Mutating a minibinder against a DUF6950 domain-containing protein

Target sequence: MTPLYAEVNRWLATDHRWGVADCITLPADWVLRMTGADPAEDIRLTYGSAGEAQLAWRFFTDPLGCVAPRMDRCGLRVTTGPVAGDVGLLLISDGGPPMPHGALCLGGKWAVKTQASGVLAVDRPKIIAAWEVGYCAD

Starting binder sequence: MKLTTPDKTMFLEKESENIVVIFIRFEEDSLVLFASVKDDKIIELQIAYSENDEPFKEVTIKSPEKIKKILDNIEELVLSSKSGKELLEKIINI

Predicted starting complex, target first:
Amino acid sequence: MTPLYAEVNRWLATDHRWGVADCITLPADWVLRMTGADPAEDIRLTYGSAGEAQLAWRFFTDPLGCVAPRMDRCGLRVTTGPVAGDVGLLLISDGGPPMPHGALCLGGKWAVKTQASGVLAVDRPKIIAAWEVGYCAD
Amino acid sequence: MKLTTPDKTMFLEKESENIVVIFIRFEEDSLVLFASVKDDKIIELQIAYSENDEPFKEVTIKSPEKIKKILDNIEELVLSSKSGKELLEKIINI
Repeated sequence: MTPLYAEVNRWLATDHRWGVADCITLPADWVLRMTGADPAEDIRLTYGSAGEAQLAWRFFTDPLGCVAPRMDRCGLRVTTGPVAGDVGLLLISDGGPPMPHGALCLGGKWAVKTQASGVLAVDRPKIIAAWEVGYCAD
Repeated sequence: MKLTTPDKTMFLEKESENIVVIFIRFEEDSLVLFASVKDDKIIELQIAYSENDEPFKEVTIKSPEKIKKILDNIEELVLSSKSGKELLEKIINI
């Protein structure tokens, strides 16, 4: 099993918990695992709901303002051609309004951790932004 | 609380004693209202507005009087509006 699919299996085995294991922190866990730098270092455990994440960090109305400076501090470059192992911010609709979600690029699809639907494999989503992680399968 | 008609839906979730979220969807656009409460008073309402798969635009309301009017009347405001844009205009002008 590749490190990338091991990460997806880890997301599948993990219960969703805001501030601990959610669409913000799980992609950050992958970045930390691959690079040694944690883009969510100051965000983890500071919120316990979507509402708190918005009120504390404005994640849903200004996801780039929240995420981009943190990715930059971790040395991750922006990419317009994300590849397997890269991370991104996607706009995902799950029956309600479309909402920003952190995500992991699988090469052809994106893995997204959601509260209600578990881990989704999303094809051709609307991408707000993406960052190079430097993952090499071999 | 839940409201469903052929052309719109509203779903209210009380996330905690201090946080209420209201999801409102029309055919072409949507609002999400994030209300924070302190000492039994609503102190801020952040409104995320989005057209058809576009990123949210934010409107923030901090007037306790306006916030109370909005939340006390949200069901009627949703029912009387044909779009999220119309609803947002009613909210801003309340």

Every structure and binding outcome described here comes from computational prediction rather than measurement.

1. The first mutant changes binder arginine 25 to phenylalanine, serine 30 to alanine and glutamate 58 to arginine, and its predicted interface is less stable than the starting one. Originally, Arg25 hydrogen-bonds to target Ser93 and the Gly96 backbone, Ser30 rests on target Pro97, and Glu58 forms a salt bridge with the target's own Arg58. The mutant cannot be placed reliably. Charge repulsion at position 58 is a possible cause, but no mutation is isolated. The starting design remains the incumbent, the best so far and the basis for the next mutant.

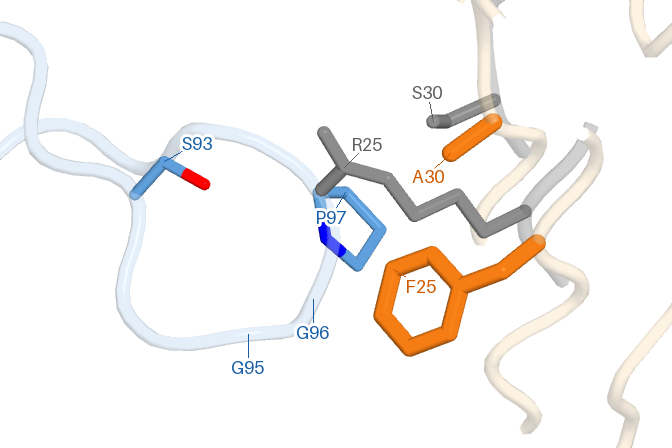
Arginine 25 to phenylalanine and serine 30 to alanine, overlaid on the earlier pose, with old side chains gray, new ones orange, and target Ser93, Gly96 and Pro97 blue. Each close-up shows one of several predicted models, with close polar atoms joined by dashes; the text counts only contacts that most of the models share.

2. Next come isoleucine 19 to leucine, serine 30 to alanine and phenylalanine 56 to serine. Predicted verdict: an impaired binder. In the incumbent, Ile19 lies against target Gly51, Glu52 and Leu55 on a helix, while Phe56 spans target Phe60, Thr61 and Pro98 through Pro100. Serine could hardly cover that largely nonpolar patch, though the mutant yields no dependable pose to check this against.

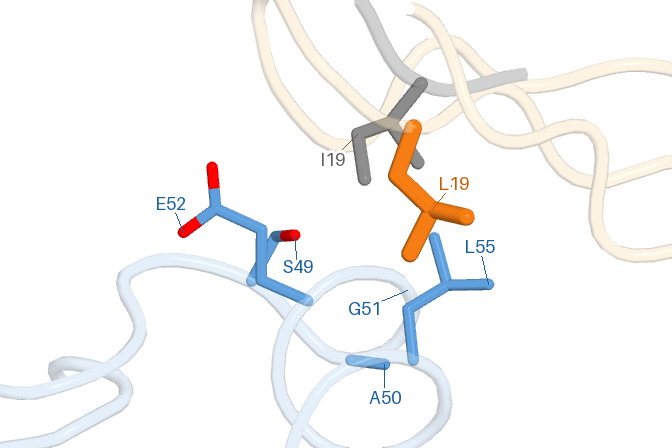
Isoleucine 19 to leucine, overlaid on the earlier pose beside target Gly51, Glu52 and Leu55.

3. Versus the incumbent, the phenylalanine 34 to tyrosine mutant is predicted to be much the stronger binder. The ring keeps target Gly51 and Gln54 and trades Phe60 for Leu55. Binder Gln46 gains a hydrogen bond to the target Leu55 backbone, while binder Phe23 and Val32 leave target Pro97 and binder Glu54 loses its salt bridge to target Lys126. The new hydroxyl shows no hydrogen bond to the target, so the benefit may come from better seating against the helix. Tyr34 is carried forward.

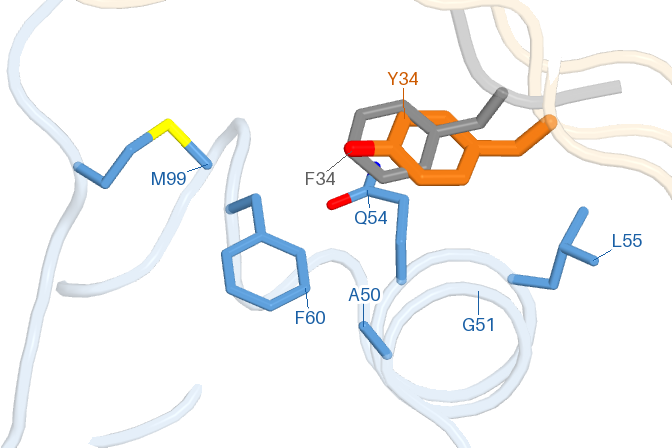
Phenylalanine 34 to tyrosine, with target Gly51, Gln54, Leu55 and Phe60.

4. Modeling suggests that, on changing glutamate 15 to histidine, alanine 35 to serine and lysine 57 to arginine, the binder loses a great deal of affinity. Glu15 hydrogen-bonds to target Ser49 and the Gly51 backbone, whereas Ala35 and Lys57 only graze the target. A carboxylate suits the exposed backbone amides at the start of a helix, and histidine may substitute poorly. With no credible pose for this triple mutant, that remains an inference.

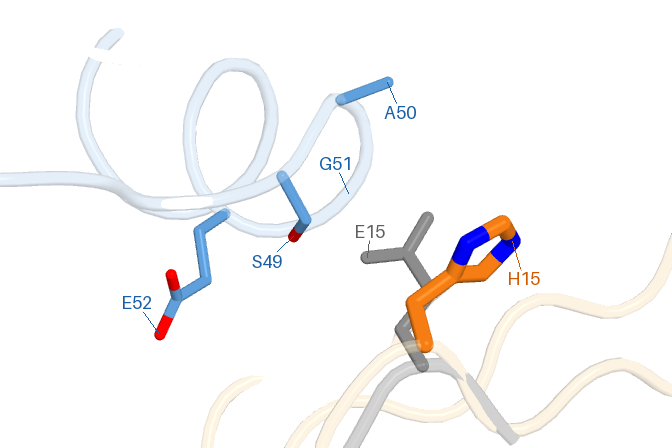
Glutamate 15 to histidine, superimposed on the earlier pose near target Ser49 and Gly51.

5. A mutant combining phenylalanine 23 to lysine, serine 30 to alanine and phenylalanine 56 to isoleucine is expected to bind far less tightly than the incumbent. Phe23 now has no persistent target contact and Ser30 only brushes target Pro97, but Phe56 sits against target Pro97 and Met99. The mutant's placement is uncertain. Isoleucine may fit that patch badly, or lysine may unsettle the binder's own sheet.

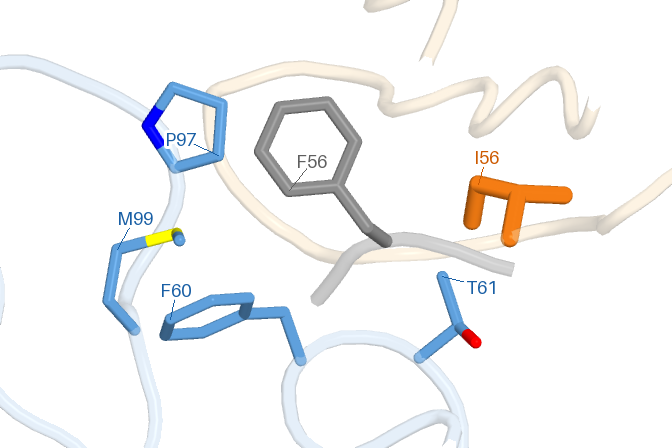
Phenylalanine 56 to isoleucine, drawn on the earlier pose with target Phe60, Thr61, Pro97 and Met99.

6. After aspartate 53 to arginine and glutamate 54 to leucine, the modeled interface is far less stable. Both sit in a binder loop, where Asp53 leans on target Gly96 and Pro97 and Glu54 skims target Pro97 and Pro98. No clear binding mode emerges for the mutant. The loop's charge changes sharply, but neither acid has a salt bridge to the target in the incumbent, so the contacts leave the loss largely unexplained.

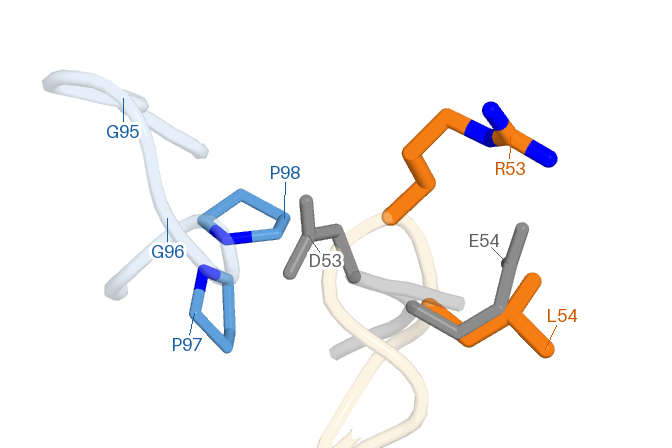
Aspartate 53 to arginine and glutamate 54 to leucine, overlaid on the earlier pose by target Gly96, Pro97 and Pro98.

7. Next come isoleucine 19 to valine and alanine 48 to leucine. Predicted verdict: an improved binder. Val19 keeps target Glu52 and Leu55 and adds Gly51. Where Ala48 scarcely reaches target Thr61, Leu48 presses against both Thr61 and Gln54. Binder Ser16 gains a hydrogen bond to target Glu52, although binder Gln46 loses its bond to the target Leu55 backbone. Trimming one side chain and enlarging another plausibly matches the sheet to the helix better. Both mutations are kept.

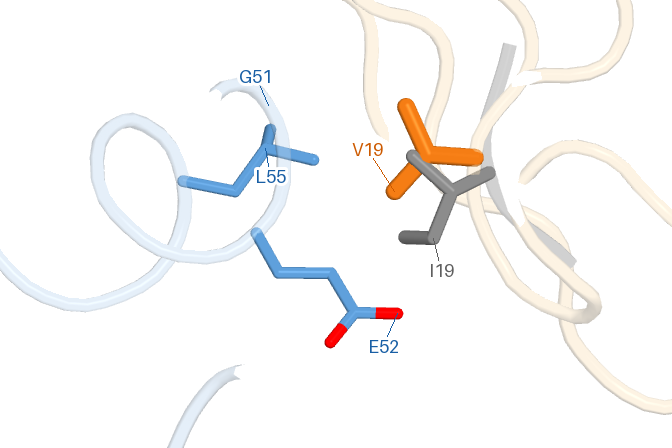
Isoleucine 19 to valine, with target Gly51, Glu52 and Leu55.

8. Against the new incumbent, the valine 19 to asparagine mutant is predicted to be a far weaker binder. Asn19 still meets target Gly51 and Glu52 but loses Leu55, probably because a polar amide is a poor partner for leucine. The effect reaches the binder's loop, where Asp53 leaves target Gly96 and Pro97, and Pro55 leaves target Leu91.

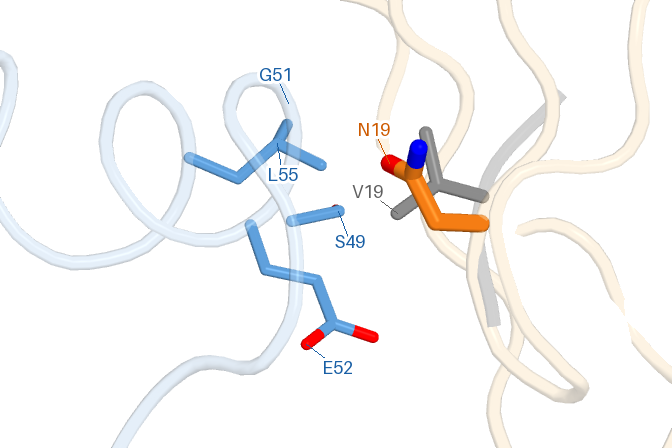
Valine 19 to asparagine, beside target Ser49, Gly51, Glu52 and Leu55.

9. Modeling suggests that changing valine 19 back to isoleucine costs the binder affinity. Ile19 retains target Gly51 and Glu52, but both it and binder Ser36 lose their packing against target Leu55. Hydrophobicity alone is evidently insufficient, and the extra carbon may hold the sheet slightly off the helix. This reversion shows that valine itself contributes when Leu48 is present, so Val19 stays.

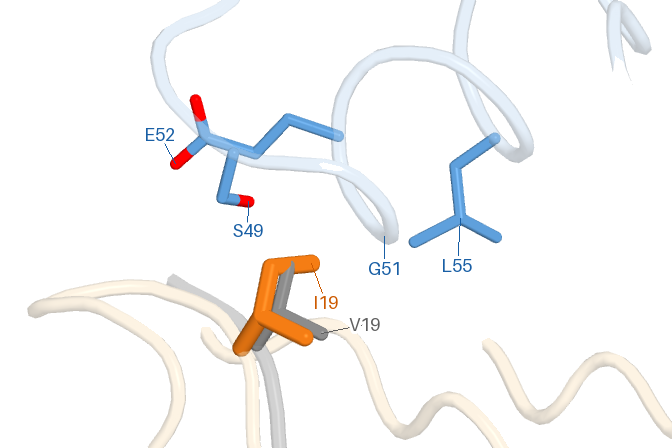
Valine 19 to isoleucine, facing target Gly51, Glu52 and Leu55.

10. With serine 16 to glycine, asparagine 18 to aspartate and phenylalanine 56 to methionine, the mutant is expected to bind much less tightly than the incumbent. Gly16 gives up the hydrogen bond to target Glu52, and Asp18 puts a negative charge near that same carboxylate. Met56 keeps target Met99 but loses Pro97, and binder Asp53 and Pro55 also lose packing. Any of these could hurt, and their shares cannot be separated.

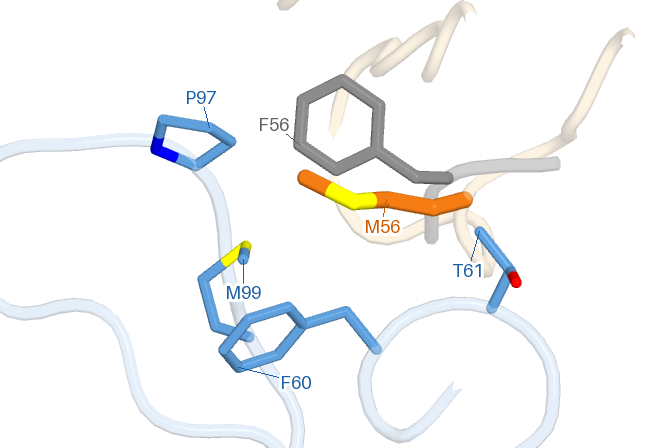
Phenylalanine 56 to methionine, with target Phe60, Thr61, Pro97 and Met99.

11. After serine 16 to tyrosine, arginine 25 to leucine and aspartate 53 to lysine, the computed interface is much less stable. The mutations replace the serine that bonds to target Glu52 and the aspartate that rests on target Gly96 and Pro97, while Arg25 is by now only marginally involved. Tyrosine may be too bulky beside the helix, but there is no trustworthy pose to confirm it.

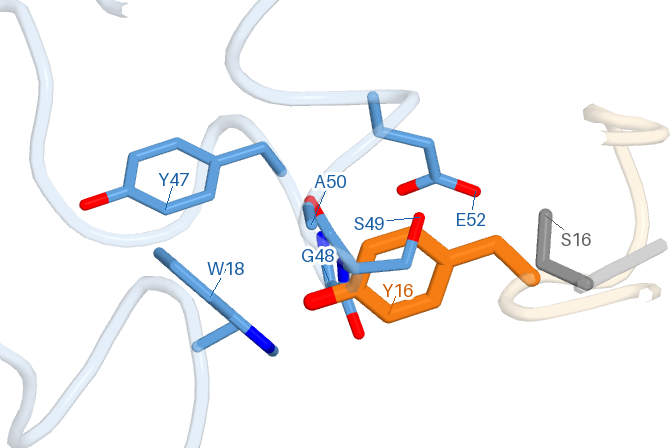
Serine 16 to tyrosine, superimposed on the earlier pose near target Tyr47, Ser49 and Glu52.

12. Next is tyrosine 34 back to phenylalanine. Predicted verdict: an impaired binder. Either ring contacts target Gly51, Gln54 and Leu55, and the visible loss is elsewhere, between binder Asp53 and target Pro97. The contacts do not explain the hydroxyl's value, but the preference for tyrosine agrees with mutant 3, now in a different background.

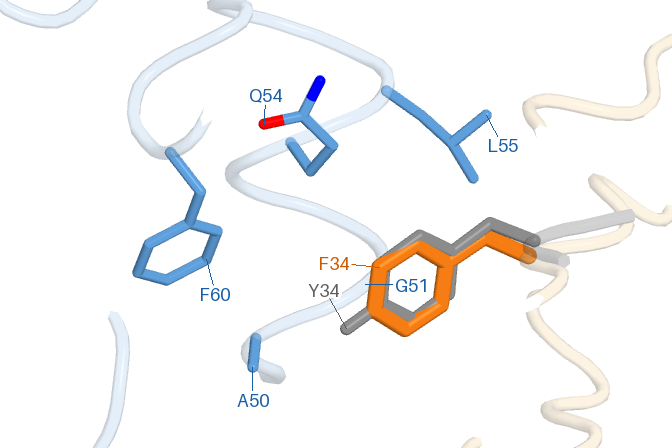
Tyrosine 34 to phenylalanine, among target Gly51, Gln54, Leu55 and Phe60.

13. Versus the incumbent, the mutant with leucine 48 to serine and glutamate 54 to glycine is predicted to be much the weaker binder. Ser48 keeps target Thr61 but loses Gln54, and binder Gly54 makes only glancing contact. The whole binder shifts: its Phe23, Arg25 and Val32 settle on target Pro97, Pro98 and Met99 respectively, while its Val19, Ser50 and Asp53 lose contacts. Less bulk at 48, a more flexible loop, or both could be responsible, and the new contacts apparently do not compensate.

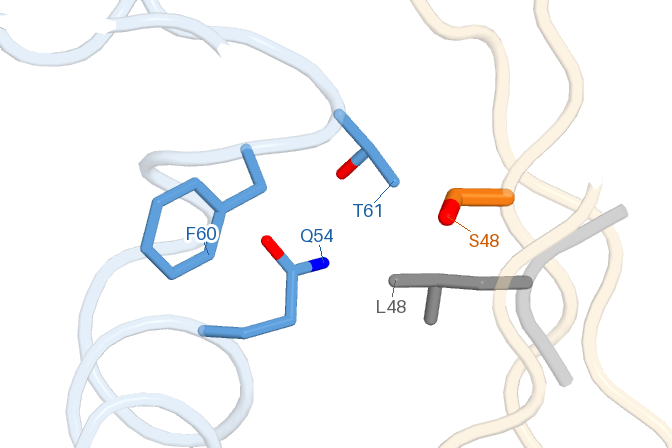
Leucine 48 to serine, with target Gln54, Phe60 and Thr61.

14. Modeling suggests that, with lysine 57 to leucine, the binder loses much of its affinity. Lys57 only brushes target Thr61, yet the mutant has no well-defined position on the target. Direct contacts do not account for this. The lysine may instead support the binder's own structure, just after the loop that carries residue 56.

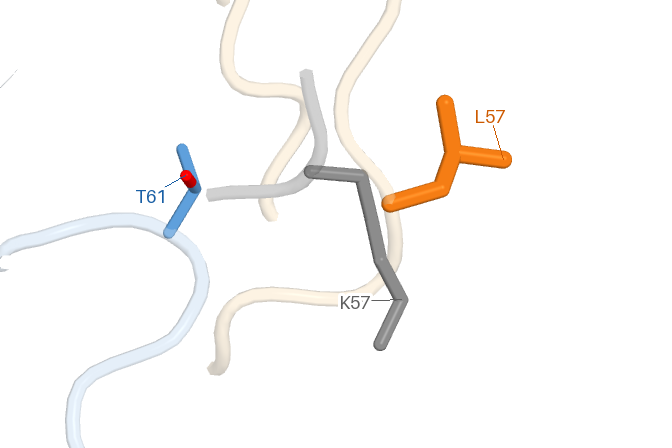
Lysine 57 to leucine, drawn on the earlier pose beside target Thr61.

15. A mutant combining serine 16 to asparagine, serine 36 to alanine and phenylalanine 56 to proline is expected to bind more tightly than the incumbent. Asn16 preserves the hydrogen bond to target Glu52, and binder Asn18 now bonds there too. Ala36 stays against target Leu55. Pro56 keeps target Met99 and exchanges Pro97 for Phe60 and Thr61. Binder Tyr34 and Leu48 gain target Ala50 and Met99 respectively, while binder Asp53 and Pro55 give up packing along target Gly96 to Pro98. Proline may fix the loop in a useful shape, though the gain belongs to the set. All three are carried forward.

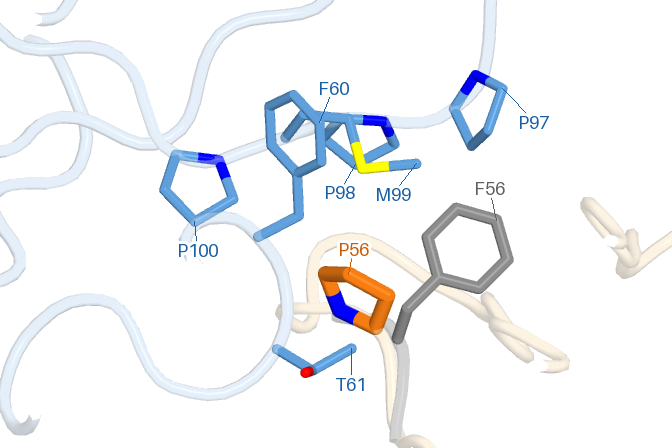
Phenylalanine 56 to proline, with target Phe60, Thr61 and Pro97 through Pro100.

16. After proline 56 to isoleucine, the predicted interface is far less stable. Pro56 nestles against target Phe60, Thr61 and Met99, whereas the mutant finds no convincing placement. Since isoleucine is also nonpolar, proline's compact ring or restricted backbone probably matters in this background. Pro56 is retained.

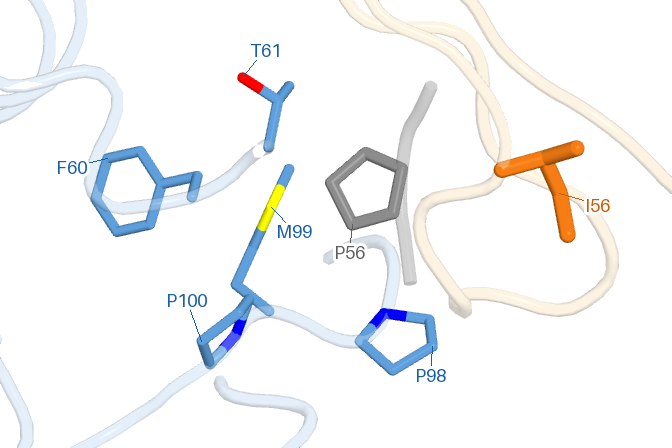
Proline 56 to isoleucine, overlaid on the earlier pose near target Phe60, Thr61 and Met99.

The best design overall is mutant 15, predicted to bind far better than the start. It differs by Asn16, Val19, Tyr34, Ala36, Leu48 and Pro56.

Final binder sequence: MKLTTPDKTMFLEKENENVVVIFIRFEEDSLVLYAAVKDDKIIELQILYSENDEPPKEVTIKSPEKIKKILDNIEELVLSSKSGKELLEKIINI

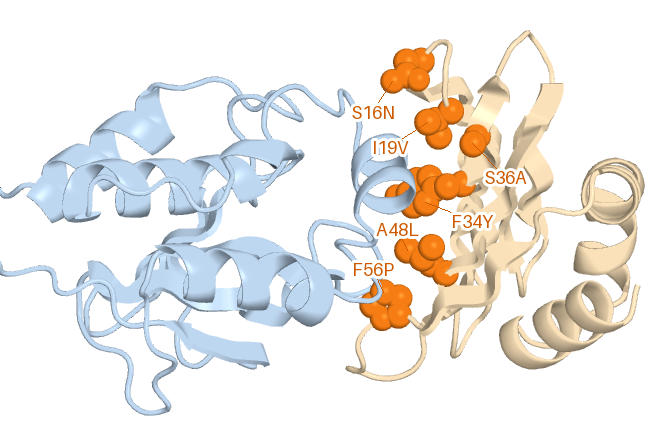
The final complex, with the target pale blue, the binder pale orange and side chains that differ from the start as orange spheres.

For this target, the predictions favor a sheet fitted closely to the helix running from target Ala50 to Leu55. Single mutations give the firmest guidance: binder position 19 prefers small, nonpolar valine to isoleucine or asparagine, and position 34 prefers tyrosine to phenylalanine. Beside the helix, target Phe60, Thr61 and Met99 are covered by binder Leu48 and Pro56, with proline strongly favored over isoleucine. Leu48 and Ala36 supply nonpolar packing, though neither is tested alone.

Around this core, the favored design supplies polar partners. Binder Glu15 bonds to target Ser49 and the Gly51 backbone, neutral Asn16 and Asn18 to target Glu52, Gln46 to target Gln54, and Glu58 to target Arg58 and Thr61. Combined mutants argue, less conclusively, against putting like charges near target Glu52 or Arg58, replacing binder Glu15, shrinking binder Leu48, or making binder position 53 basic. The predictions also disfavor leucine in place of binder Lys57, so a residue with little direct contact is not necessarily free to change.